Fitting an antibody to the response regulator DivK

This site on DivK, a polar-differentiation response regulator from Rubripirellula, mixes exposed leucines with histidines, glutamines and charged side chains. An antibody Fv must cover the greasy patches while leaving their polar neighbours either a partner or access to water.

The target sequence: MNLLLIDDNSDKFTPQFDSPDFSTVPESAIATLIALDECEEQQLHTHGAHRLAEYPVDRPWVLCIDDDAEFLHGLKLKLQQRGYDVVRAHEGEEGYKFAFKFNPVMILLDLHMPHTTGEEVLAQLRQHPDTSRIPVVIMTGLNEHGLELRMHSLGAHQVFRKPVPLDALADAVDHYLNNA

The starting Fv: VH: DVQLQESGPSLVKPSQTLSLTCSVTGDSIKNKLWSWIRKFPGNRLEYMGYVVDGGSGGYNPSLKSRISITRDTSKNQYYLDLNSVTTEDTATYYCANGPLDYWGQGTLVTVSA VL: DIVLTQSPATLSVTPGNSVSLSCRASQSIRSYLHWYQQKSHESPRLLIKFASTLESGIPSRFSGSGSGTDFTLSINSVETEDFGMYFCQQPNDNWLTFGGGTKLEIK

The two are predicted to dock like this:
């Protein structure tokens, strides 16, 4: 997703991710990102314009990275029921940029995605001091030998095999954040 | 600050079971992967195996029939049992986390009659 | 299993000089190679992760390079505290393996 917070009067742009300058957007850039995520899923049938202005963030927020939009929709609803704000990324590069820029309290990460795999995202997160400590939980449909050891060795906190109950994922989020 | 500390006997006789404990402080062992590694005389390092959530784990094929790694989340400890030891099992034994960025101090175990 | 071959086995250096240590993998491991230092009577200490990423708190005189099968740890202007054993380690295959080590000693 290309996060665009530029004035809507600029109607001649065909925006890409390479254009947004988060330093020139509202002071609570994470609140704006959360509001945009809400607009994409819950506000598409109404209007979310007032939510783009300012959205107080008084809850921890979780980043969910998976190319399966239907799964992410259900996961977001479950996590919101548990009291978390949620931002979704549908590609690995987008997910890494969200984590780097906005520093979620936790990441739920799918391994099998086009272009940038979840393994590559995990490796990138661990290589930067700003993201190297963020808890990462892996969700995967892959069943290859040694996968669990490899993911933990690369810095994952837990590995779930799909299909995984949404409650199990939410319980994992509760566990890592309540044991901090 | 995660800290790991090995404890157990420093001397074990051949054919006995070597049993070591790793005590973890500063973090819960629940839902994470925890490792045992050993260093032989001559400085060769060997990854022995691990335990994960639910008590499952994996073992180095060279040790498969002799090794067991278990945990007790209520004590925040995990354990190494190595059966039927020989003098070739003399080594310094380390506990460590999954990424191997936190290690215990190590404990020398000598296998000798 | 992936075999990591370190060379030389021993490297003698006068403090202030620079050195390079080699680690070769038996097959490509991309950049998934870590470097550890172990001084006498201490546990291993992570220096470099993912071939070139310096671990927090490690002096900038340490650096790593390489990808695929050939990897190098470099120490610019060796200090007396740098003497000890150096190990490479790969987390990429079905099992974790270490190189045989290089002993860095005073000349």
């Amino acid at each position: 997703m290309n996060l665009l917070l530029i004035d809507d009067n600029s109607d001649k742009f065909t925006p890409q991710f390479d254009s947004p300058d988060f330093s020139t957007v509202p002071e609570s850039a994470i609140a704006t990102l959360i509001a945009l995520d809400e607009c994409e899923e819950q506000q598409l049938h109404t209007h979310g314009a007032h939510r783009l202005a300012e959205y107080p963030v008084d809850r921890p927020w979780v980043l969910c990275i998976d190319d399966d939009a239907e799964f992410l929709h259900g996961l977001k609803l479950k996590l919101q029921q548990r009291g978390y704000d949620v931002v979704r990324a549908h590609e690995g590069e987008e997910g890494y940029k969200f984590a780097f820029k906005f520093n979620p309290v936790m990441i739920l990460l799918d391994l099998h995605m086009p272009h940038t795999t979840g393994e590559e995202v995990l490796a990138q997160l661990r290589q930067h001091p700003d993201t190297s400590r963020i808890p990462v939980v892996i969700m995967t449909g892959l069943n290859e030998h040694g996968l669990e050891l490899r993911m933990h060795s690369l810095g994952a906190h837990q590995v779930f095999r799909k299909p995984v109950p949404l409650d199990a994922l939410a319980d994992a989020v509760d566990h890592y954040l309540n044991n901090a | 600050d995660v800290q790991l500390q090995e404890s157990g006997p420093s001397l074990v006789k051949p054919s006995q079971t070597l049993s070591l404990t790793c005590s973890v402080t500063g973090d819960s062992i629940k839902n994470k992967l925890w490792s045992w590694i050993r260093k032989f005389p001559g400085n060769r390092l060997e990854y022995m195996g691990y335990v994960v959530d639910g008590g499952s784990g994996g073992y180095n094929p060279s040790l498969k029939s002799r090794i067991s790694i278990t945990r007790d989340t209520s004590k925040n400890q995990y354990y190494l049992d190595l059966n039927s030891v020989t003098t070739e099992d003399t080594a310094t034994y380390y506990c460590a986390n999954g990424p191997l960025d936190y290690w215990g101090q190590g404990t020398l175990v000598t296998v000798s009659a | 299993d992936i075999v990591l071959t370190q060379s030389p086995a021993t490297l003698s250096v006068t403090p202030g000089n620079s050195v390079s240590l080699s680690c070769r993998a038996s097959q490509s491991i991309r950049s998934y190679l870590h470097w550890y230092q172990q001084k006498s009577h201490e546990s291993p200490r992570l220096l470099i992760k993912f071939a070139s990423t310096l671990e927090s708190g490690i002096p900038s005189r340490f650096s790593g390079s390489g990808s695929g099968t050939d990897f190098t740890l470099s120490i610019n202007s060796v200090e007396t505290e740098d003497f000890g054993m150096y190990f490479c380690q790969q987390p990429n295959d079905n099992w974790l393996t270490f190189g045989g080590g290089t002993k860095l000693e005073i000349k």

All structures and outcomes here are computed, and none has been checked by experiment. Numbering runs sequentially along each chain. Binder residues carry VH or VL, and unlabelled residues belong to the target. Each trial modifies the parent, the best design so far.

If VH K32Y/VH L33I/VL K49Q is introduced, what happens to binding? Predicted binding decreases sharply. In the parent, VH L33 rests against L149 and H152, VL K49 hydrogen-bonds to the R126 backbone, and VH K32 only grazes the target. The variant cannot be placed reliably, so the responsible change is unknown.

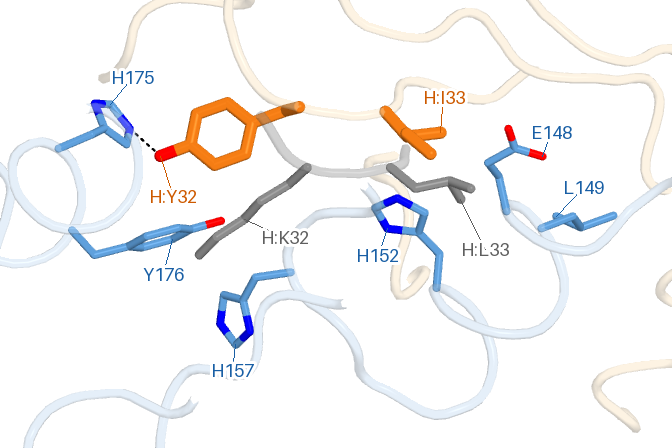
VH L33I/VH K32Y near L149, H152 and Y176, with old side chains gray, new ones orange and target residues blue. These views use one predicted model apiece and draw its polar contacts as dashes; the description keeps to bonds found in a majority of the models.

How does predicted affinity respond to VH Y50T/VL Y32F/VL P91F? It falls steeply, and no dependable pose emerges. VH Y50 gives up the ring that covers L149, and VL Y32 the hydroxyl suited to its bond with E119. Phenylalanine may also be too bulky at VL 91, beside S153 and L154.

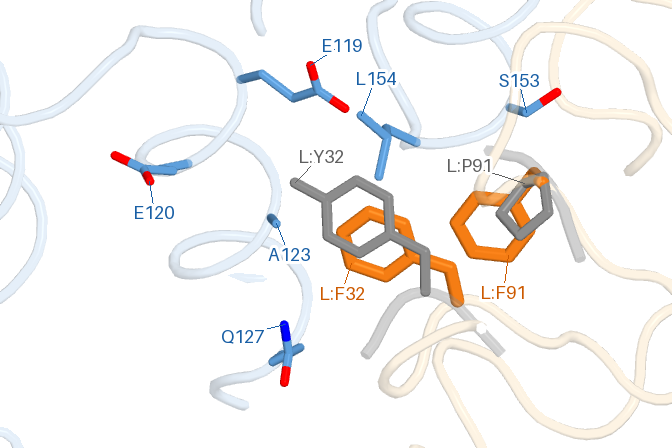
VL Y32F/VL P91F with E119, A123, S153 and L154.

Is VH Y102A/VL K49I/VL F50G tolerated without loss of affinity? No, much predicted affinity is lost. Glycine removes the VL F50 ring that lies on A123, Q127 and L154, and isoleucine cannot reproduce the VL K49 bond to R126. VH Y102 merely brushes R133. With the variant's position uncertain, lost packing is only a plausible cause.

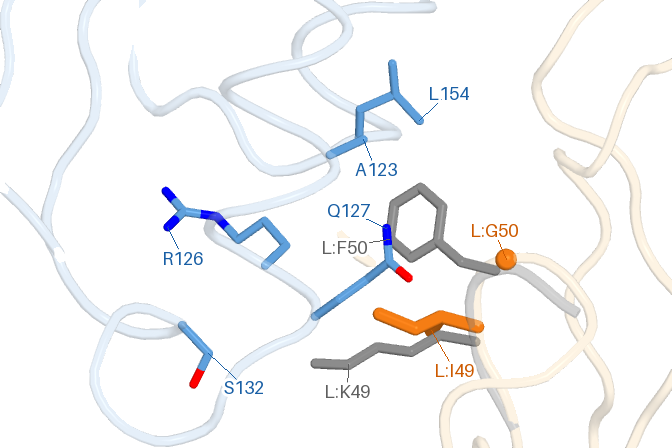
VL F50G/VL K49I laid onto the parent's pose, near A123, R126, Q127 and L154.

Does binding survive VH L33R/VL T53S/VL P91E intact? No, predicted binding weakens greatly, leaving no trustworthy pose. The changes put charges beside L149 and L154, where shedding water would probably be costly. Serine at VL 53 is milder, retaining a hydroxyl like the one that bonds to Q127.

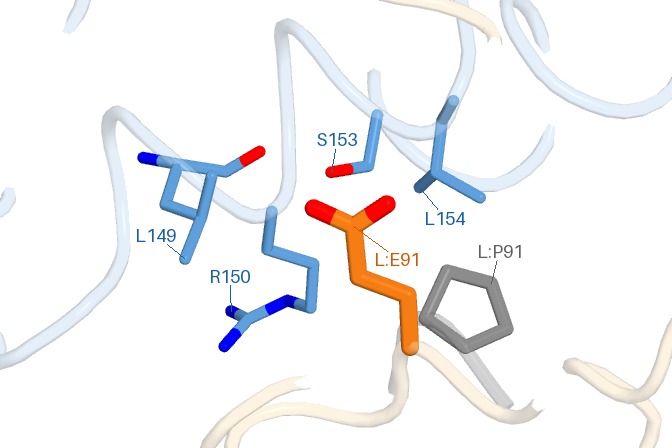
VL P91E laid onto the parent's pose, near R150, S153 and L154.

What happens to binding with VH L33V/VH Y50F/VH D53Y? Predicted binding drops sharply. Valine shortens the side chain touching L149 and H152, VH 50 loses its hydroxyl, and a large ring replaces an aspartate at the edge of Q158. There is no reliable structure to separate these effects.

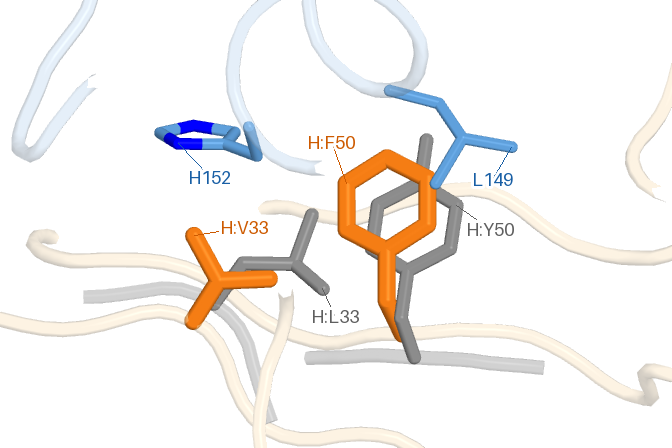
VH L33V/VH Y50F with L149 and H152.

What does VH P99H/VL T53N/VL L96I do to predicted affinity? It falls a long way. VH H99 gains hydrogen bonds to the backbone of G155 and A156, and VL N53 to that of R126 and Q127. However, VL I96 pulls back from L149 and S153, while the bonds from VL Y32 to E119 and VL K49 to R126 disappear. The new bonds apparently do not repay these losses.

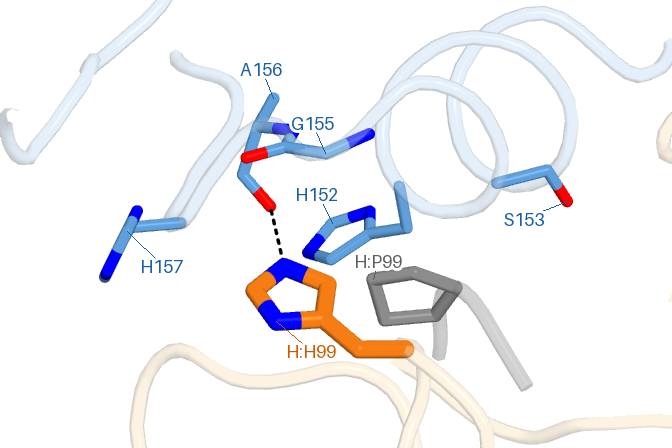
VH P99H with G155, A156 and H157.

Can the parent take VH K30Q/VH L33N/VL F50I without losing affinity? No, the predicted loss is large, and the pose is uncertain. Asparagine brings a polar amide to the greasy L149 contact, while isoleucine lacks the flat face of VL F50. Either could matter, as could replacing VH K30, which leans on H175.

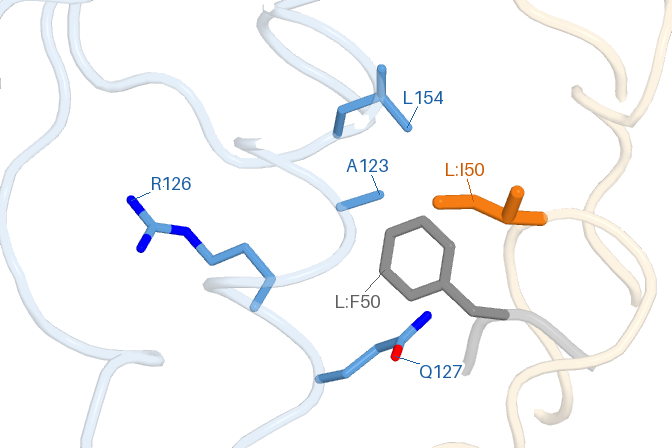
VL F50I with A123, R126, Q127 and L154.

Does binding come through VH V52L/VH D53Y/VL N92H intact? Yes, and it is predicted to improve. VH L52 reaches E148, and VH Y53 settles against H152 and Q158, hydrogen-bonding to H152 and the V159 backbone. The longer side chains seem to span gaps that the old ones leave open. VL H92 stays marginal, but nearby VL N94 gains bonds to E144 and the H145 backbone, and VL P91 meets L154. This design becomes the parent.

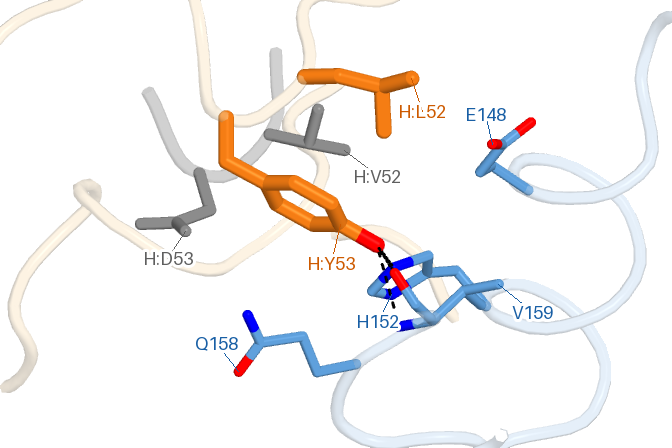
VH D53Y/VH V52L with E148, H152, Q158 and V159.

If VH N31Y/VH K32G/VL S31N comes next, what happens to binding? Predicted binding increases. Where VH N31 touches only Q158 in this parent, tyrosine also spreads across A172, H175 and Y176. VH G32 bonds through its backbone to Q158, perhaps because glycine permits a closer approach. VL N31 gains a hydrogen bond to Q127, and VH D27 to H175. Although VH Y53 loses its bonds to H152 and V159, all three changes carry forward.

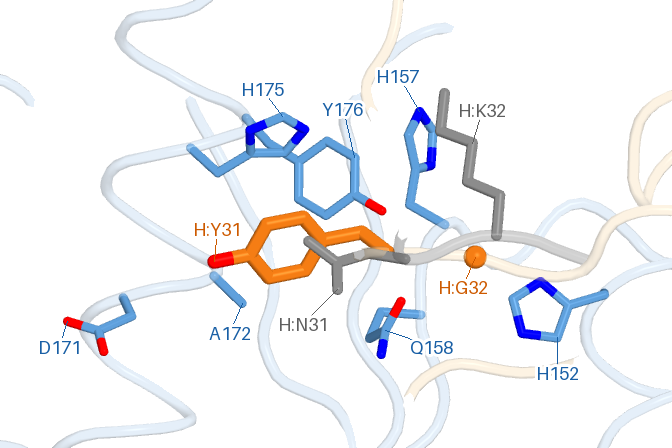
VH N31Y/VH K32G with Q158, A172, H175 and Y176.

How does predicted affinity move with VH S28R/VH Y50L/VL R30Y? It holds about steady. VH R28 rests on H175, and VH L50 covers E148 as well as L149, suggesting that a ring is optional there. VL Y30 forfeits the salt bridge to E119. Gains may offset losses, and the parent stays.

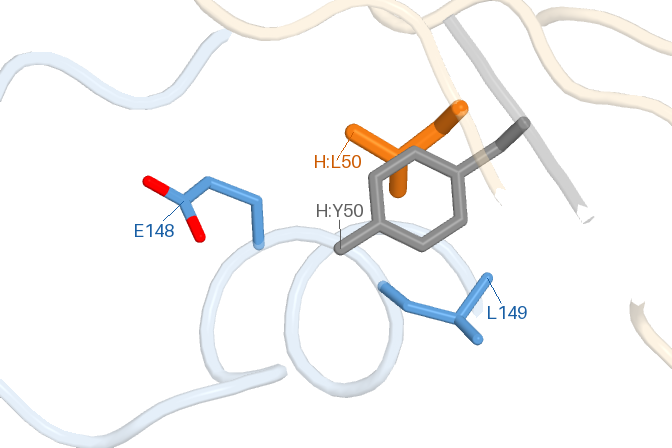
VH Y50L with E148 and L149.

Is VH Y31L/VH L33V/VL F50I tolerated without loss of affinity? No, predicted affinity drops heavily. Each smaller side chain keeps only part of its footprint: VH L31 loses A172, VH V33 loses L149, and VL I50 loses R126 and L154. The VL N31 bond to Q127 also goes. Hydrophobic character seems insufficient without the reach and shape to match.

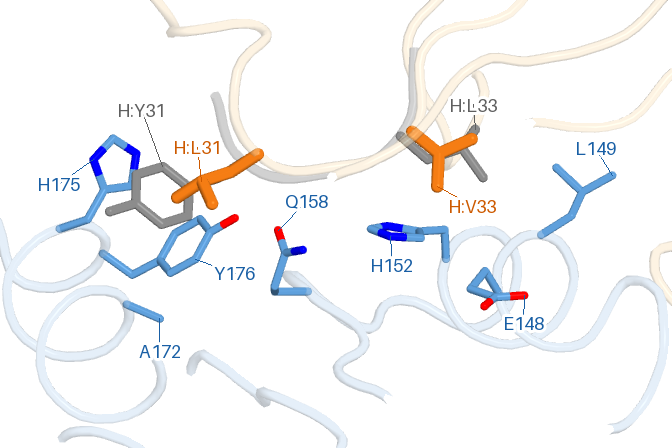
VH Y31L/VH L33V with L149, H152, A172 and H175.

Does binding survive VH L33T/VL F50Y/VL L96F intact? No, modelled binding weakens greatly, with no credible placement. Threonine is shorter and more polar than the leucine on L149 and H152. The other changes add a hydroxyl to the ring by A123 and L154, and bulk beside L149 and S153. Poor coverage and crowding are both possible.

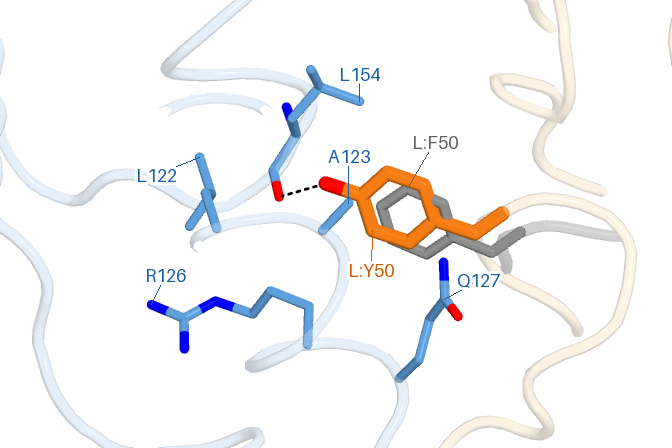
VL F50Y with A123, R126, Q127 and L154.

What happens to binding on introducing VH L52V/VH G54D/VL P91A? Predicted binding increases. VH D54 forms a salt bridge with R161, where glycine has no lasting contact. Restoring valine at VH 52 loosens its hold on E148, but VH L33 now touches that residue and VH Y50 hydrogen-bonds to it. VH Y53 bonds to the R161 backbone, and VL A91 keeps L154 while releasing S153. The charge pair is a likely contributor, though it is not tested alone. This becomes the parent.

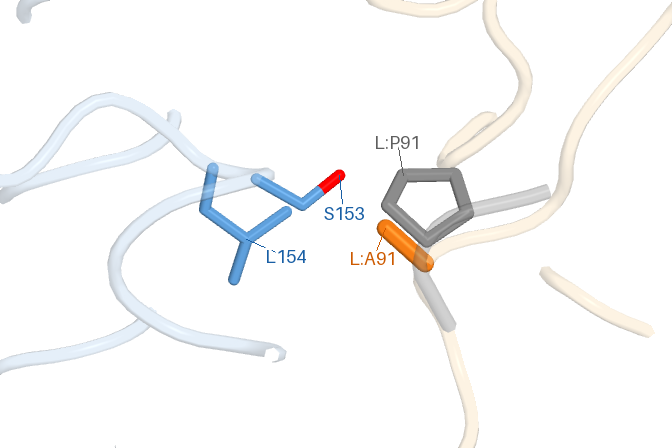
VL P91A with S153 and L154.

What is the effect of VH G32L/VH Y50F/VL S56Y on predicted affinity? It falls. VH L32 adds contact with H157 and the side of Y176 but loses the backbone hydrogen bond to Y176. VH F50 cannot bond to E148, VL Y56 gives up serine's bond to R133, and VH Y53 lets go of the R161 backbone. Added bulk appears a poor trade for these polar contacts taken together.

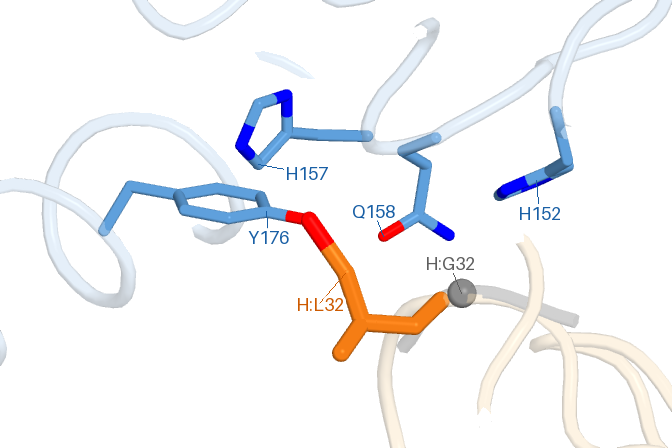
VH G32L with H157, Q158 and Y176.

Can VH D27E/VH S28Y/VH Y31K be made without loss of affinity? No, predicted affinity declines. VH K31 retains H175 but leaves A172 and Y176, probably because a slender chain covers less of the helix than a ring. VH E27 keeps the bond to H175 and loses N179, VH Y28 scarcely engages, and VH G32 loses its bond to Y176.

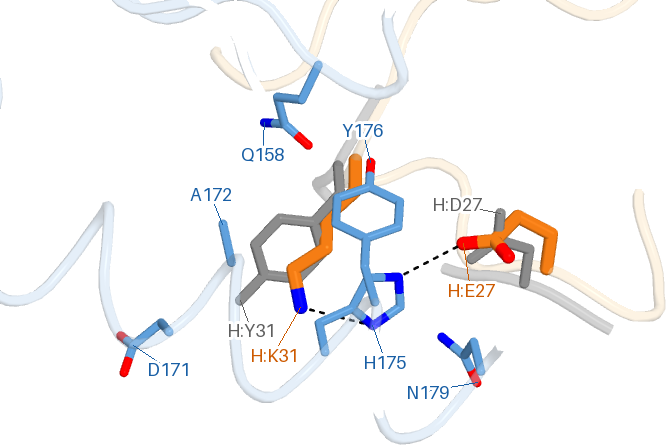
VH Y31K/VH D27E with A172, H175, Y176 and N179.

Does binding remain intact after VH G32Q/VL H92Q/VL N94K? No, it is predicted to weaken. VL N94 hydrogen-bonds to E144, R150 and the H145 backbone, whereas lysine only leans on E144. An amide both donates and accepts hydrogen bonds, which may suit this mixed patch better. VH Q32 also loses the backbone bond to Y176, while VL 92 remains peripheral.

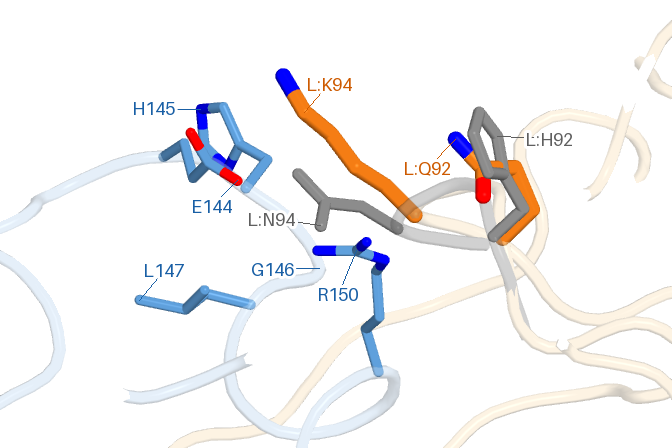
VL N94K/VL H92Q with E144, H145 and R150.

If VH V52Q/VH P99S/VL H92Y is introduced, what happens to binding? Predicted binding stays roughly level, so the parent is kept. VH Q52 lies against E148, while VH S99 and VL Y92 only skim the target. The VH Y50 bond to E148 disappears, suggesting that it is dispensable or compensated here.

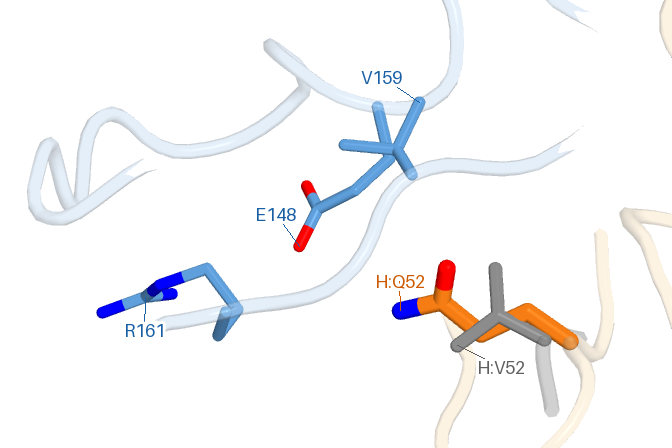
VH V52Q with E148, V159 and R161.

The best design overall combines VH N31Y/K32G/D53Y/G54D with VL S31N/P91A/N92H. Its interface is confidently modelled, and its predicted binding is far better than that of the starting Fv.

Its sequence: VH: DVQLQESGPSLVKPSQTLSLTCSVTGDSIKYGLWSWIRKFPGNRLEYMGYVVYDGSGGYNPSLKSRISITRDTSKNQYYLDLNSVTTEDTATYYCANGPLDYWGQGTLVTVSA VL: DIVLTQSPATLSVTPGNSVSLSCRASQSIRNYLHWYQQKSHESPRLLIKFASTLESGIPSRFSGSGSGTDFTLSINSVETEDFGMYFCQQAHDNWLTFGGGTKLEIK

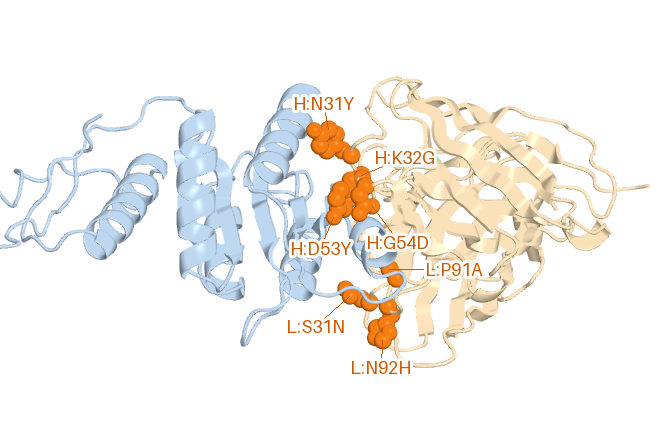
The whole final complex, with the target pale blue, the binder pale orange and side chains that differ from the start as orange spheres.

The predictions favor a closely fitted hydrophobic centre. VH L33, VH Y47, VH Y50, VL W95 and VL L96 surround L149, while VL Y32 and VL F50 cover A123 and L154, with a small residue at VL 91 alongside. Every trial that replaces VH L33, VL F50 or VL L96 fares far worse, although changes always come in groups and individual roles remain inferences.

Around that centre, they favor a broad ring at VH 31 against the helix bearing H175, glycine at VH 32, and tyrosine and aspartate at VH 53 and VH 54 facing F160 and R161. Short polar side chains complete the rim: VH D27 for H175 and N179, VL N31 for Q127, and VL N94 for E144 and R150. VH 52 and VL 92 appear more permissive. The predictions argue against shrinking the central side chains, putting charge at VH 33, adding charge or bulk at VL 91, and exchanging the rim's fitted rings and amides for lysine.